# Editing a nanobody against a RimJ/RimL family N-acetyltransferase

The target is a RimJ/RimL family protein N-acetyltransferase from Micrococcaceae.

Target sequence: MELIDFSQPPTLTDDGLTLRKHRLEDVDAVYERCRDAASIAWTTIPREYTRDMAEEYVKGLLAGDGPTWSWALEADGTYAGTLDLRFSGVDNAEELELARADAERFGGVRPLPTGEVGFVTHPAFRGRGLMGRAVRLGLGEAFRRGLIERAVWKAKAGNVGSLKAARAAGFPPHIEAPAILSERGINNDGWVSVLTREQWETAQSEAG

Starting nanobody, numbered sequentially rather than by an antibody scheme: EVQLVESGGGLVQAGGSLRLSCVASGITGPLKNMAWYRQPPGNERDWVATITDGGTKYADSVKGRFTVSRDNAKNTLYLQMNSLEPEDTATYYCWDQDLLIWGQGTLVTVSS

Co-folded model of the target and the binder:
Amino acid sequence: MELIDFSQPPTLTDDGLTLRKHRLEDVDAVYERCRDAASIAWTTIPREYTRDMAEEYVKGLLAGDGPTWSWALEADGTYAGTLDLRFSGVDNAEELELARADAERFGGVRPLPTGEVGFVTHPAFRGRGLMGRAVRLGLGEAFRRGLIERAVWKAKAGNVGSLKAARAAGFPPHIEAPAILSERGINNDGWVSVLTREQWETAQSEAG
Amino acid sequence: EVQLVESGGGLVQAGGSLRLSCVASGITGPLKNMAWYRQPPGNERDWVATITDGGTKYADSVKGRFTVSRDNAKNTLYLQMNSLEPEDTATYYCWDQDLLIWGQGTLVTVSS
Repeated sequence: MELIDFSQPPTLTDDGLTLRKHRLEDVDAVYERCRDAASIAWTTIPREYTRDMAEEYVKGLLAGDGPTWSWALEADGTYAGTLDLRFSGVDNAEELELARADAERFGGVRPLPTGEVGFVTHPAFRGRGLMGRAVRLGLGEAFRRGLIERAVWKAKAGNVGSLKAARAAGFPPHIEAPAILSERGINNDGWVSVLTREQWETAQSEAG
Repeated sequence: EVQLVESGGGLVQAGGSLRLSCVASGITGPLKNMAWYRQPPGNERDWVATITDGGTKYADSVKGRFTVSRDNAKNTLYLQMNSLEPEDTATYYCWDQDLLIWGQGTLVTVSS
């Protein structure tokens, strides 16, 4: 059995929205979004963001340095944002299956396989509900493949745009979680929500 | 499997005190980033107190009356609740902020 190559996220589509692997042609759009004042306010994007930084970012996503599916969102052929799904407790599908078998055999449990979402919507595409649809689509694929038992969303407290996308994707109401976001040794207050497999499965049956 | 089990809840008169405990099992290191939340009947779960290596934080409604602490020799998180008021009536939950897991909860009822 082959290990999952996280640098090759599956292509997903839904009604004019495509989630695809990044490509070098995305650099200009990434550069544009990273100069946006709202993006800078809610993330750690440097104030003096350069095109070389955007190019290095996209090249890093293509290299696939960690257990992360990274999607470029495409709306009607145009780059609309980036969605990351970062896995923890999962090395690949084979190792996840072995961990489940060990739990059954020995009564022990590895930490739950988790997918943490992170995303930035291009400013030209905000307010259309695209990111919520994208997150729902990406999480659905990860749950259906058995890669995760839960999804996690975190944001700086006050990031209502991120909250709206998470709620639209099926995350339950968030909790306030002081000191949950660690940046450069400083803990910031955040919002967090956890979507379990059971909650996801229930939502699928009700939609049916 | 990591489990968080709260205890110490019960019925208490207004002005009284209770000490809640949350025992962690299945953990392989010291308790780090932990919190207490509470859910009043028919309401959402509200943040109460957080303890990290950087210190403690409290919701304004409990500041000065509640104290969070931990004893890593016993893998236990505590909430000392003093000067209890009827508005403190809730199910109290332990939260591990690194593992993002909840305990089962312990009911505190404060009578007037």

All structures and outcomes here are computed, not measured: each effect comes from comparing predicted interfaces.

## T50V/I101T

The binder's T50, in CDR2, only grazes target P178, and its I101, in CDR3, grazes target R150. After T50V/I101T, is the binder predicted to attach better than the starting design, our first running best?

Result: No, it is predicted to attach about as before. V50 rests against target P178, while T101 still only brushes R150. Valine resembles threonine in shape, which may explain the small effect. Neither edit is kept.

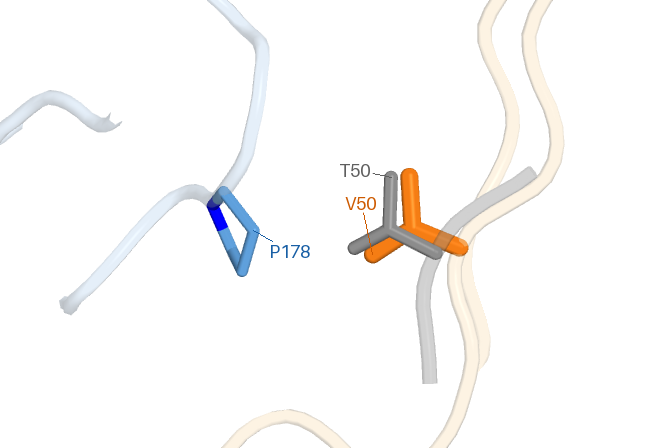
T50V beside target P178, with the old side chain gray, the new one orange and target residues blue. In every panel, a dashed line is a polar contact in that particular model; the text follows the consensus of the predictions, so the two can differ.

## T50D/L99W

Binder T50 lies at the edge of target P178, and the backbone of L99, in CDR3, hydrogen-bonds to target R150. Compared with the running best, does this variant have improved predicted binding?

Result: No, predicted binding declines sharply, and the binder cannot be placed reliably. A charge beside proline or the bulk of tryptophan could be responsible; the pair does not tell us which.

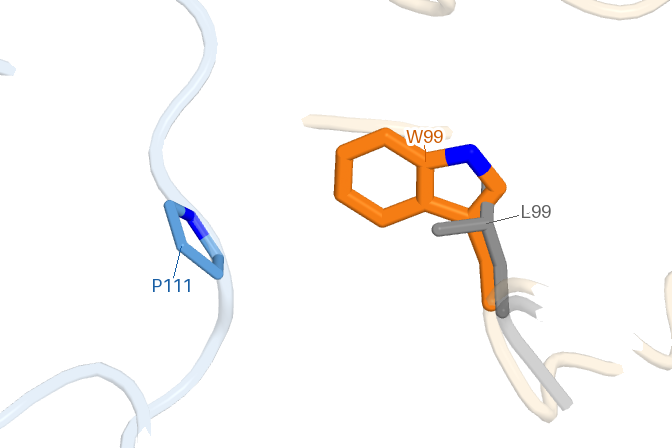
L99W with target P111.

## L99Q

Here binder L99, whose backbone bonds to target R150, alone becomes a polar glutamine. Do the predictions suggest avoiding L99Q?

Result: Yes, predicted binding drops. Q99 keeps the backbone bond and lies against target F106, so lost contacts do not explain the decline. The position may prefer a hydrophobic side chain, which costs less to remove from water.

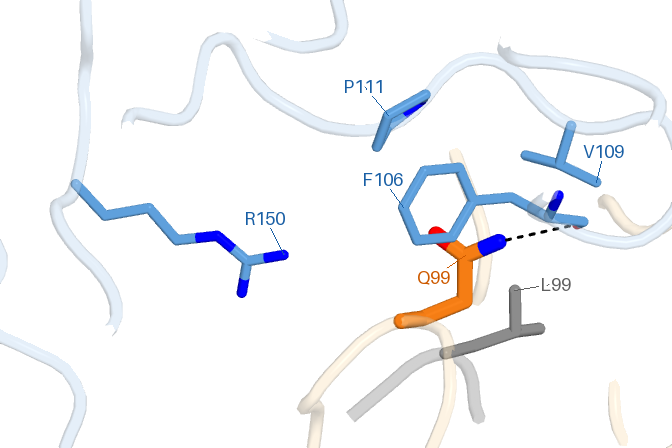
L99Q with target F106, V109, P111 and R150.

## L100I/I101G

In CDR3, binder L100 leans on target V152 and bonds to R150 through its backbone, while I101 skims that same arginine. Does this pair favour or disfavour predicted binding?

Result: It strongly disfavours predicted binding. I100 keeps leucine's contacts and adds target K154, but G101 has no lasting contact. The binder shifts, bringing its N33 to target I180 and its T50 to the P178 backbone. Glycine may loosen the loop, or isoleucine may fit awkwardly.

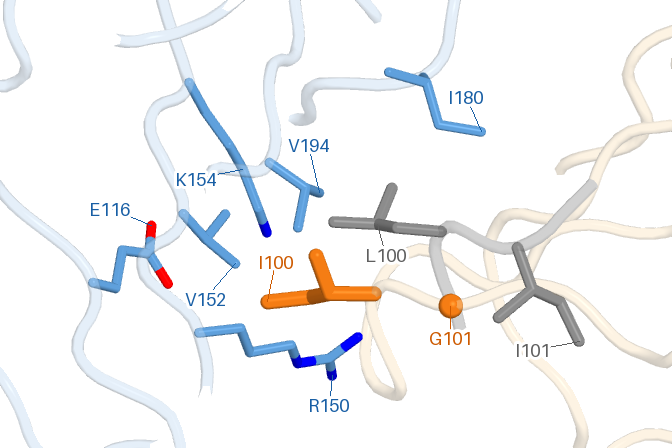
L100I/I101G with target E116, R150, V152, K154, I180 and V194.

## Q97I/L100D

Binder Q97, in CDR3, hydrogen-bonds to the backbone of target P178 and touches I180. Binder L100 meets target V152 and R150. Suppose both edits were present: would the model make this a poorer binder?

Result: Yes, a far poorer one in prediction, with no dependable placement. Isoleucine cannot make glutamine's side-chain hydrogen bond, and aspartate puts a charge where leucine met a hydrophobic surface. Either could contribute.

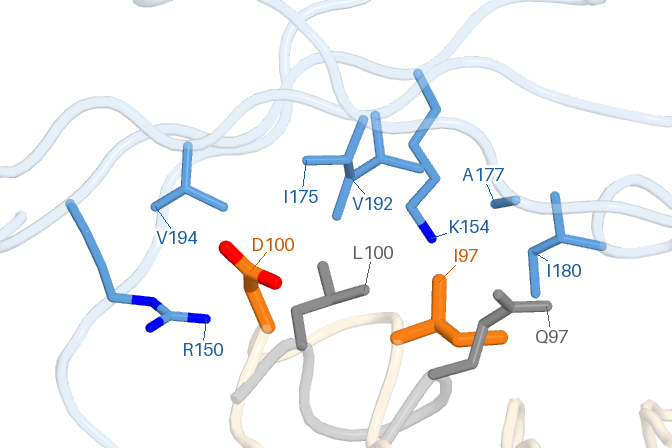
Q97I/L100D with target R150, K154, I175, A177, I180, V192 and V194.

## W95L/L99D

Binder W95, at the base of CDR3, lies against target I175, and the L99 backbone bonds to target R150. After W95L/L99D, is the binder expected to attach better?

Result: No, it is expected to attach much less well, and no convincing complex emerges. Leucine covers less surface than tryptophan, and aspartate makes position 99 charged. Both changes plausibly weaken hydrophobic contact.

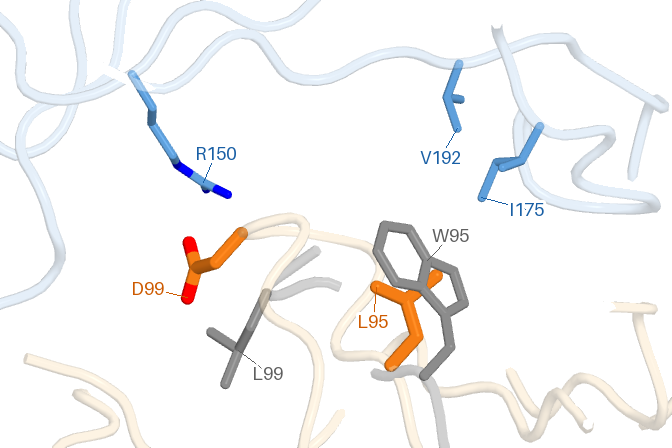
W95L/L99D with target R150, I175 and V192.

## L100F

This edit puts an aromatic ring in place of binder L100, which touches target V152 and bonds to R150. Does predicted binding improve on the running best?

Result: No, predicted binding declines steeply. F100 keeps both contacts and also reaches target K154 and V192. Touching more residues is not the same as fitting better, and the ring may be too bulky here.

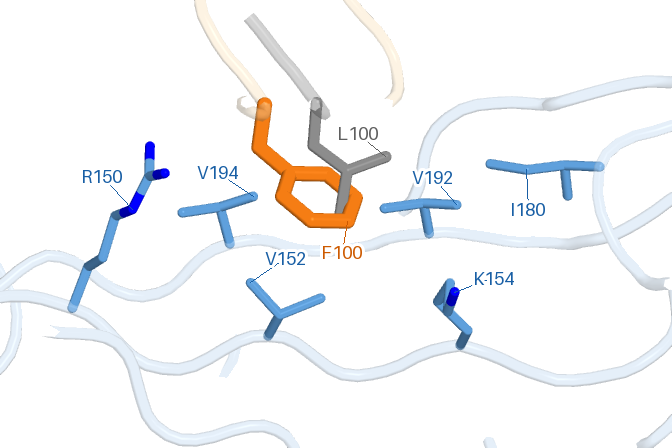
L100F with target R150, V152, K154, I180, V192 and V194.

## L100E

Now binder L100, next to target V152 and R150, becomes a negatively charged glutamate. Going by the predictions, should L100E be avoided?

Result: Yes, computed binding drops. E100 keeps the old contacts and forms a salt bridge with target K154. The binder shifts, so that its T50 and T52 engage target P178 to I180 while its framework Y37 leaves I175. The bridge probably fails to repay the cost of placing a charge against valine.

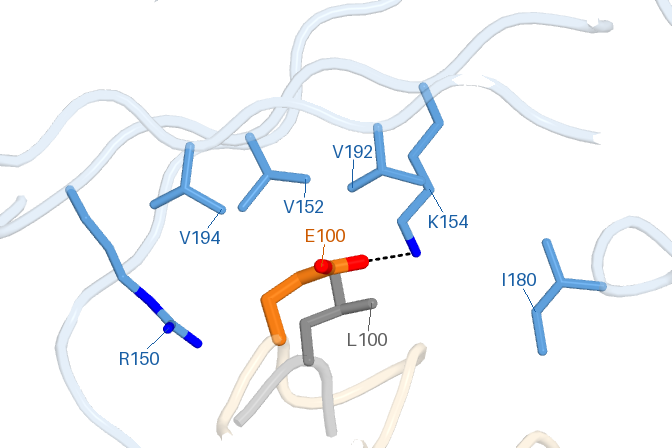
L100E with target R150, V152, K154, I180, V192 and V194.

## Q97S

Serine shortens binder Q97, which bonds to the target's P178 backbone and rests on I180. Does Q97S favour or disfavour binding in the model?

Result: It favours predicted binding and becomes the running best. S97 still touches target I180, and its backbone now bonds to K154. Binder T50 takes over the bond to P178 and settles against A179 and I180. Binder Y37 loses its contact with target I175, and L100 its bond to R150. Removing glutamine seems to let CDR2 and CDR3 seat more comfortably.

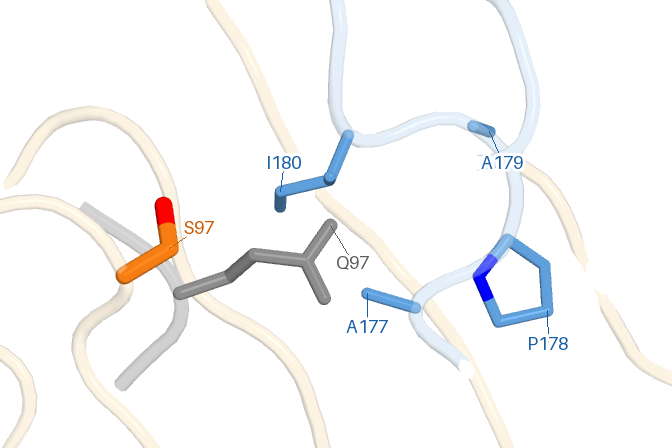
Q97S with target A177, P178, A179 and I180.

## L100V

With S97 in place, binder L100 lies against target R150, V152 and V194. Suppose it were valine: would the binder be predicted to become poorer?

Result: No, a better one is predicted, and Q97S/L100V is now the running best. V100 stays on target V152 and V194 and restores the backbone bond to R150. A shorter hydrophobic side chain probably lets the backbone approach this target strand.

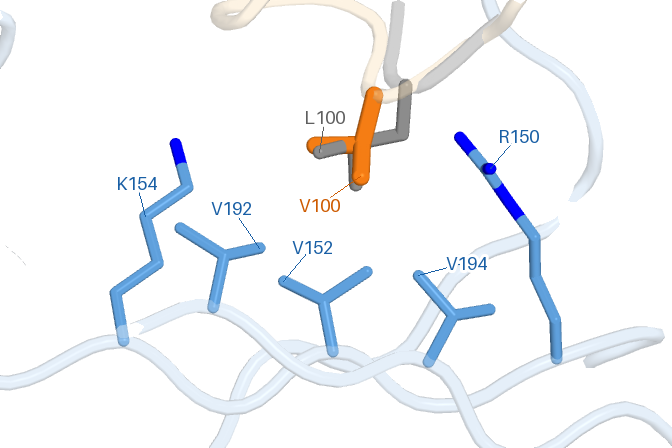
L100V with target R150, V152, K154, V192 and V194.

## G54D/V100A

Binder G54, in CDR2, hardly reaches target N187. Binder V100 covers target V152 and V194 and bonds to R150. After both edits, is the binder predicted to attach better?

Result: No, it is predicted to attach less well. D54 gains hydrogen bonds to target S182 and the G185 backbone, while A100 keeps R150 and V152 but loses V194. Alanine may be too small, though the aspartate could also carry a cost.

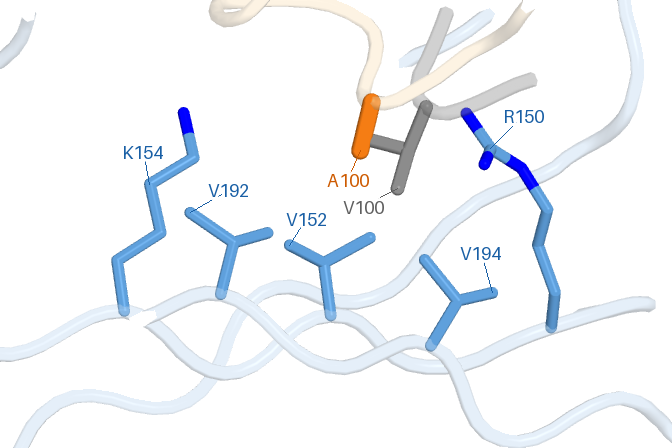
V100A with target R150, V152, K154, V192 and V194.

## I27L/T50I

Binder I27, in CDR1, contacts target V109. Binder T50 bonds to the target's P178 backbone and touches A179 and I180. Against the running best, does computed binding improve?

Result: No, computed binding declines greatly. L27 finds no stable partner, and I50 touches target P178 and I180 but has no hydroxyl for the bond. Other binder–target contacts go too: T52 with I180, W95 with A177, and S97 with K154. The hydroxyl may matter now that it has a partner, although I27L could share the blame.

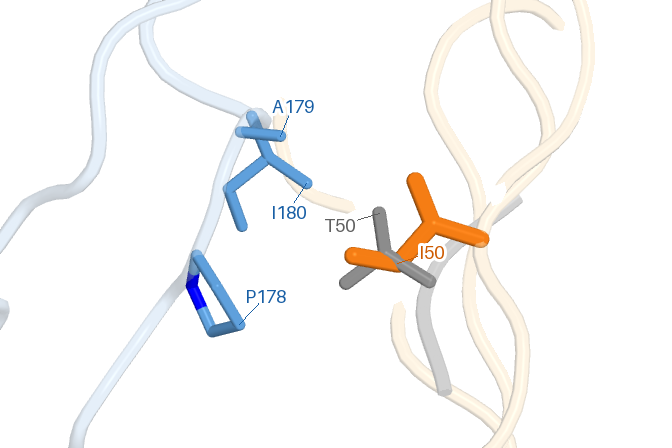
T50I with target P178, A179 and I180.

## T28D/W95R

Binder T28, in CDR1, brushes target G107 and G108, while W95 now spans target I175, A177, I180 and V192. Would the model advise avoiding this pair?

Result: Yes, predicted binding drops heavily, and the binder's position becomes uncertain. Arginine brings a charge to a wholly hydrophobic patch, making it the likelier cause, but it is not tested alone.

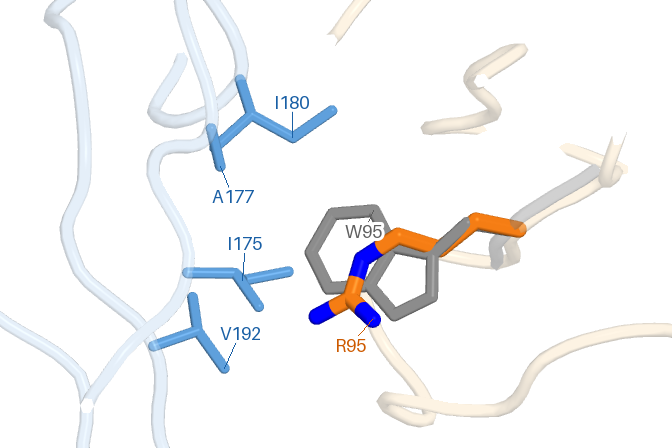
W95R laid onto the earlier design's pose, with target I175, A177, I180 and V192.

## T52A/V100K

Binder T52, in CDR2, sits against target I180, and V100 meets target R150, V152 and V194. Do these edits favour or disfavour modelled binding?

Result: They strongly disfavour modelled binding, leaving no trustworthy arrangement of the two proteins. Lysine would bring a long, positive side chain near target R150 and K154, and alanine offers I180 less surface. Both may hurt.

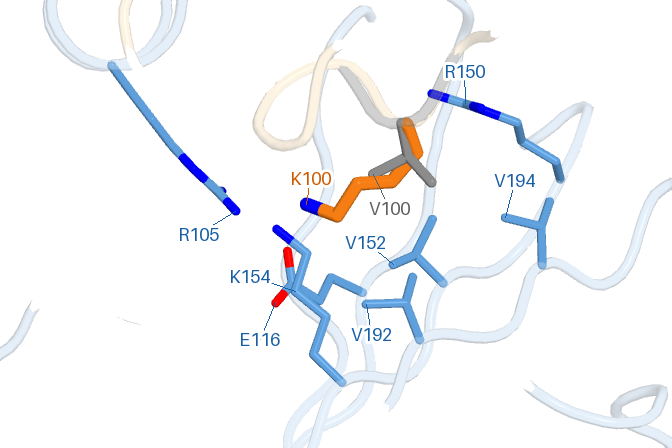
V100K laid onto the earlier design's pose, with target R105, E116, R150, V152, K154, V192 and V194.

## G54S

Binder G54 has only a glancing contact with target N187. Suppose it carried serine's small polar side chain: would a poorer binder be expected?

Result: No, it is predicted to be about as good as before, and the edit is not kept. S54 hydrogen-bonds to target S182, but such a bond may do little more than replace one with water.

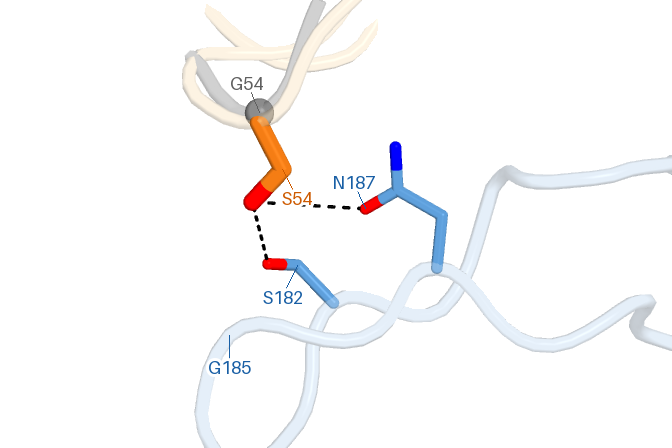
G54S with target S182, G185 and N187.

## G29H/W95N

Binder G29, in CDR1, shares a backbone-to-backbone hydrogen bond with target G107. Binder W95 covers target I175, A177, I180 and V192. After G29H/W95N, does the binder attach better in the prediction?

Result: No, it is predicted to attach far less well, with no credible placement. Small, polar asparagine is an unlikely substitute for tryptophan's broad ring, and histidine may disturb a backbone shape that glycine allows.

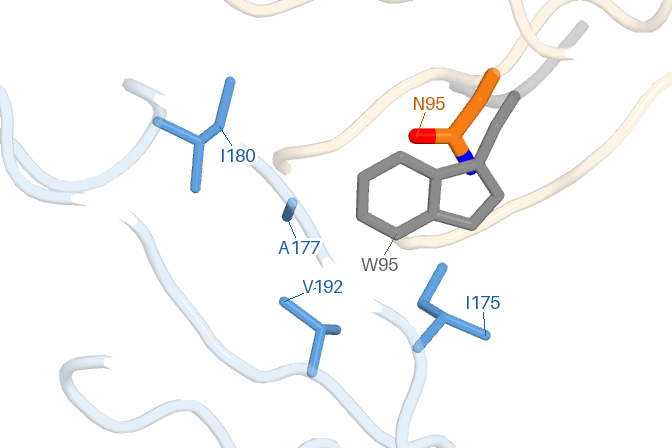
W95N with target I175, A177, I180 and V192.

## V100F

Phenylalanine now replaces binder V100, which rests on target V152 and V194 and bonds to R150. Is predicted binding improved over the running best?

Result: No, predicted binding declines. F100 keeps those contacts and spreads onto target K154 and V192, but binder S97 loses its backbone bond to K154. As with L100F, the ring probably crowds the site.

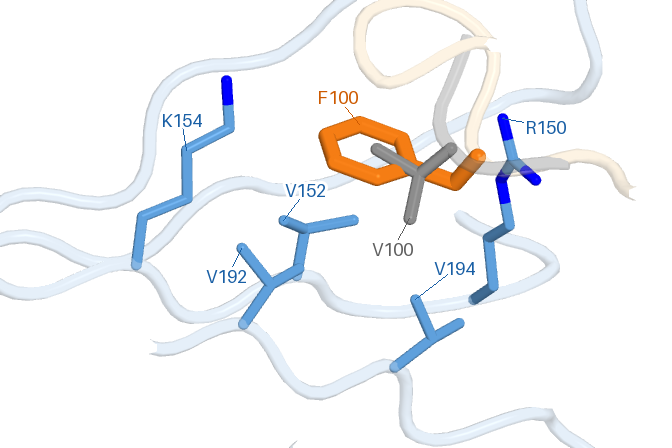
V100F with target R150, V152, K154, V192 and V194.

## S97Y/L99F

Binder S97 touches target I180 and bonds to K154 through its backbone. Binder L99 lies against target F106 and bonds to R150. On the predictions, should these aromatic replacements be avoided?

Result: No, they boost predicted binding, and both are kept. Y97 retains the backbone bond and lies against target K154, I180, L181 and V192. F99 keeps the R150 bond but leaves F106. Binder T52 and G54 gain hydrogen bonds to target S182 and N187, respectively, and binder V100 reaches V192. Tyrosine's coverage of hydrophobic surface is a plausible cause, though neither edit is tested alone.

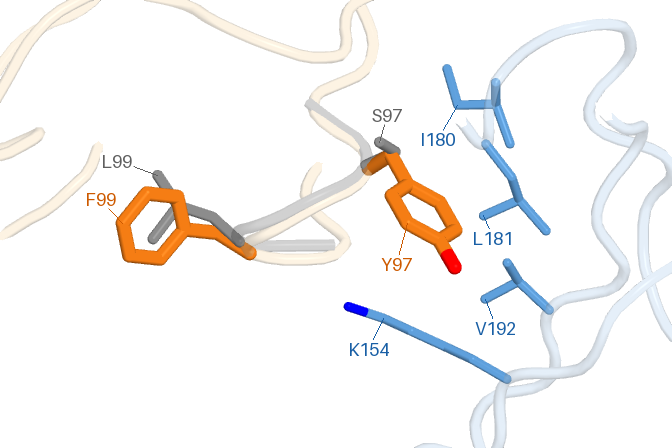
S97Y/L99F with the old binder laid onto the new pose, showing target K154, I180, L181 and V192.

## What this target wants from a binder

The best design overall carries Q97Y/L99F/L100V. It is predicted to bind far better than the starting nanobody, and its interface is modelled with confidence.

Final sequence: EVQLVESGGGLVQAGGSLRLSCVASGITGPLKNMAWYRQPPGNERDWVATITDGGTKYADSVKGRFTVSRDNAKNTLYLQMNSLEPEDTATYYCWDYDFVIWGQGTLVTVSS

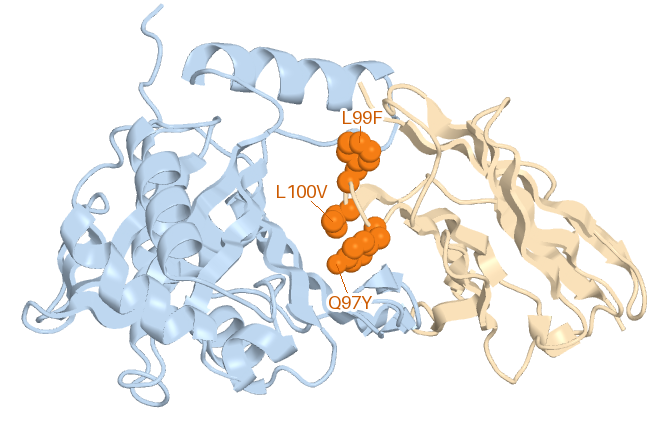
The whole final complex, with the target pale blue, the binder pale orange and side chains that differ from the start as orange spheres.

The predictions favour a CDR3 that covers the target's hydrophobic strand residues while its backbone bonds to target R150 and K154. Binder W95 spans target I175, A177, I180 and V192, and Y97 extends the cover to L181. Every variant replacing W95 fares much worse, though each carries a second edit. Binder position 100 does best with compact, hydrophobic valine against target V152. Position 99 appears to prefer a hydrophobic residue such as leucine or phenylalanine.

In CDR2, the predictions favour keeping the small polar T50 and T52, which bond to the target's P178 backbone and S182 and flank I180. Serine at binder position 54 brings no clear gain. Framework residues complete the surface: binder Y37 bonds to the target's E176 backbone, W47 meets P178, and W102 meets I175.

The predictions argue against charge or an aromatic ring at binder position 100, glutamine at 99 and, less directly, giving up the tryptophan at 95. They also caution against valuing a contact for its own sake, since a new salt bridge or a wider reach can accompany weaker predicted binding.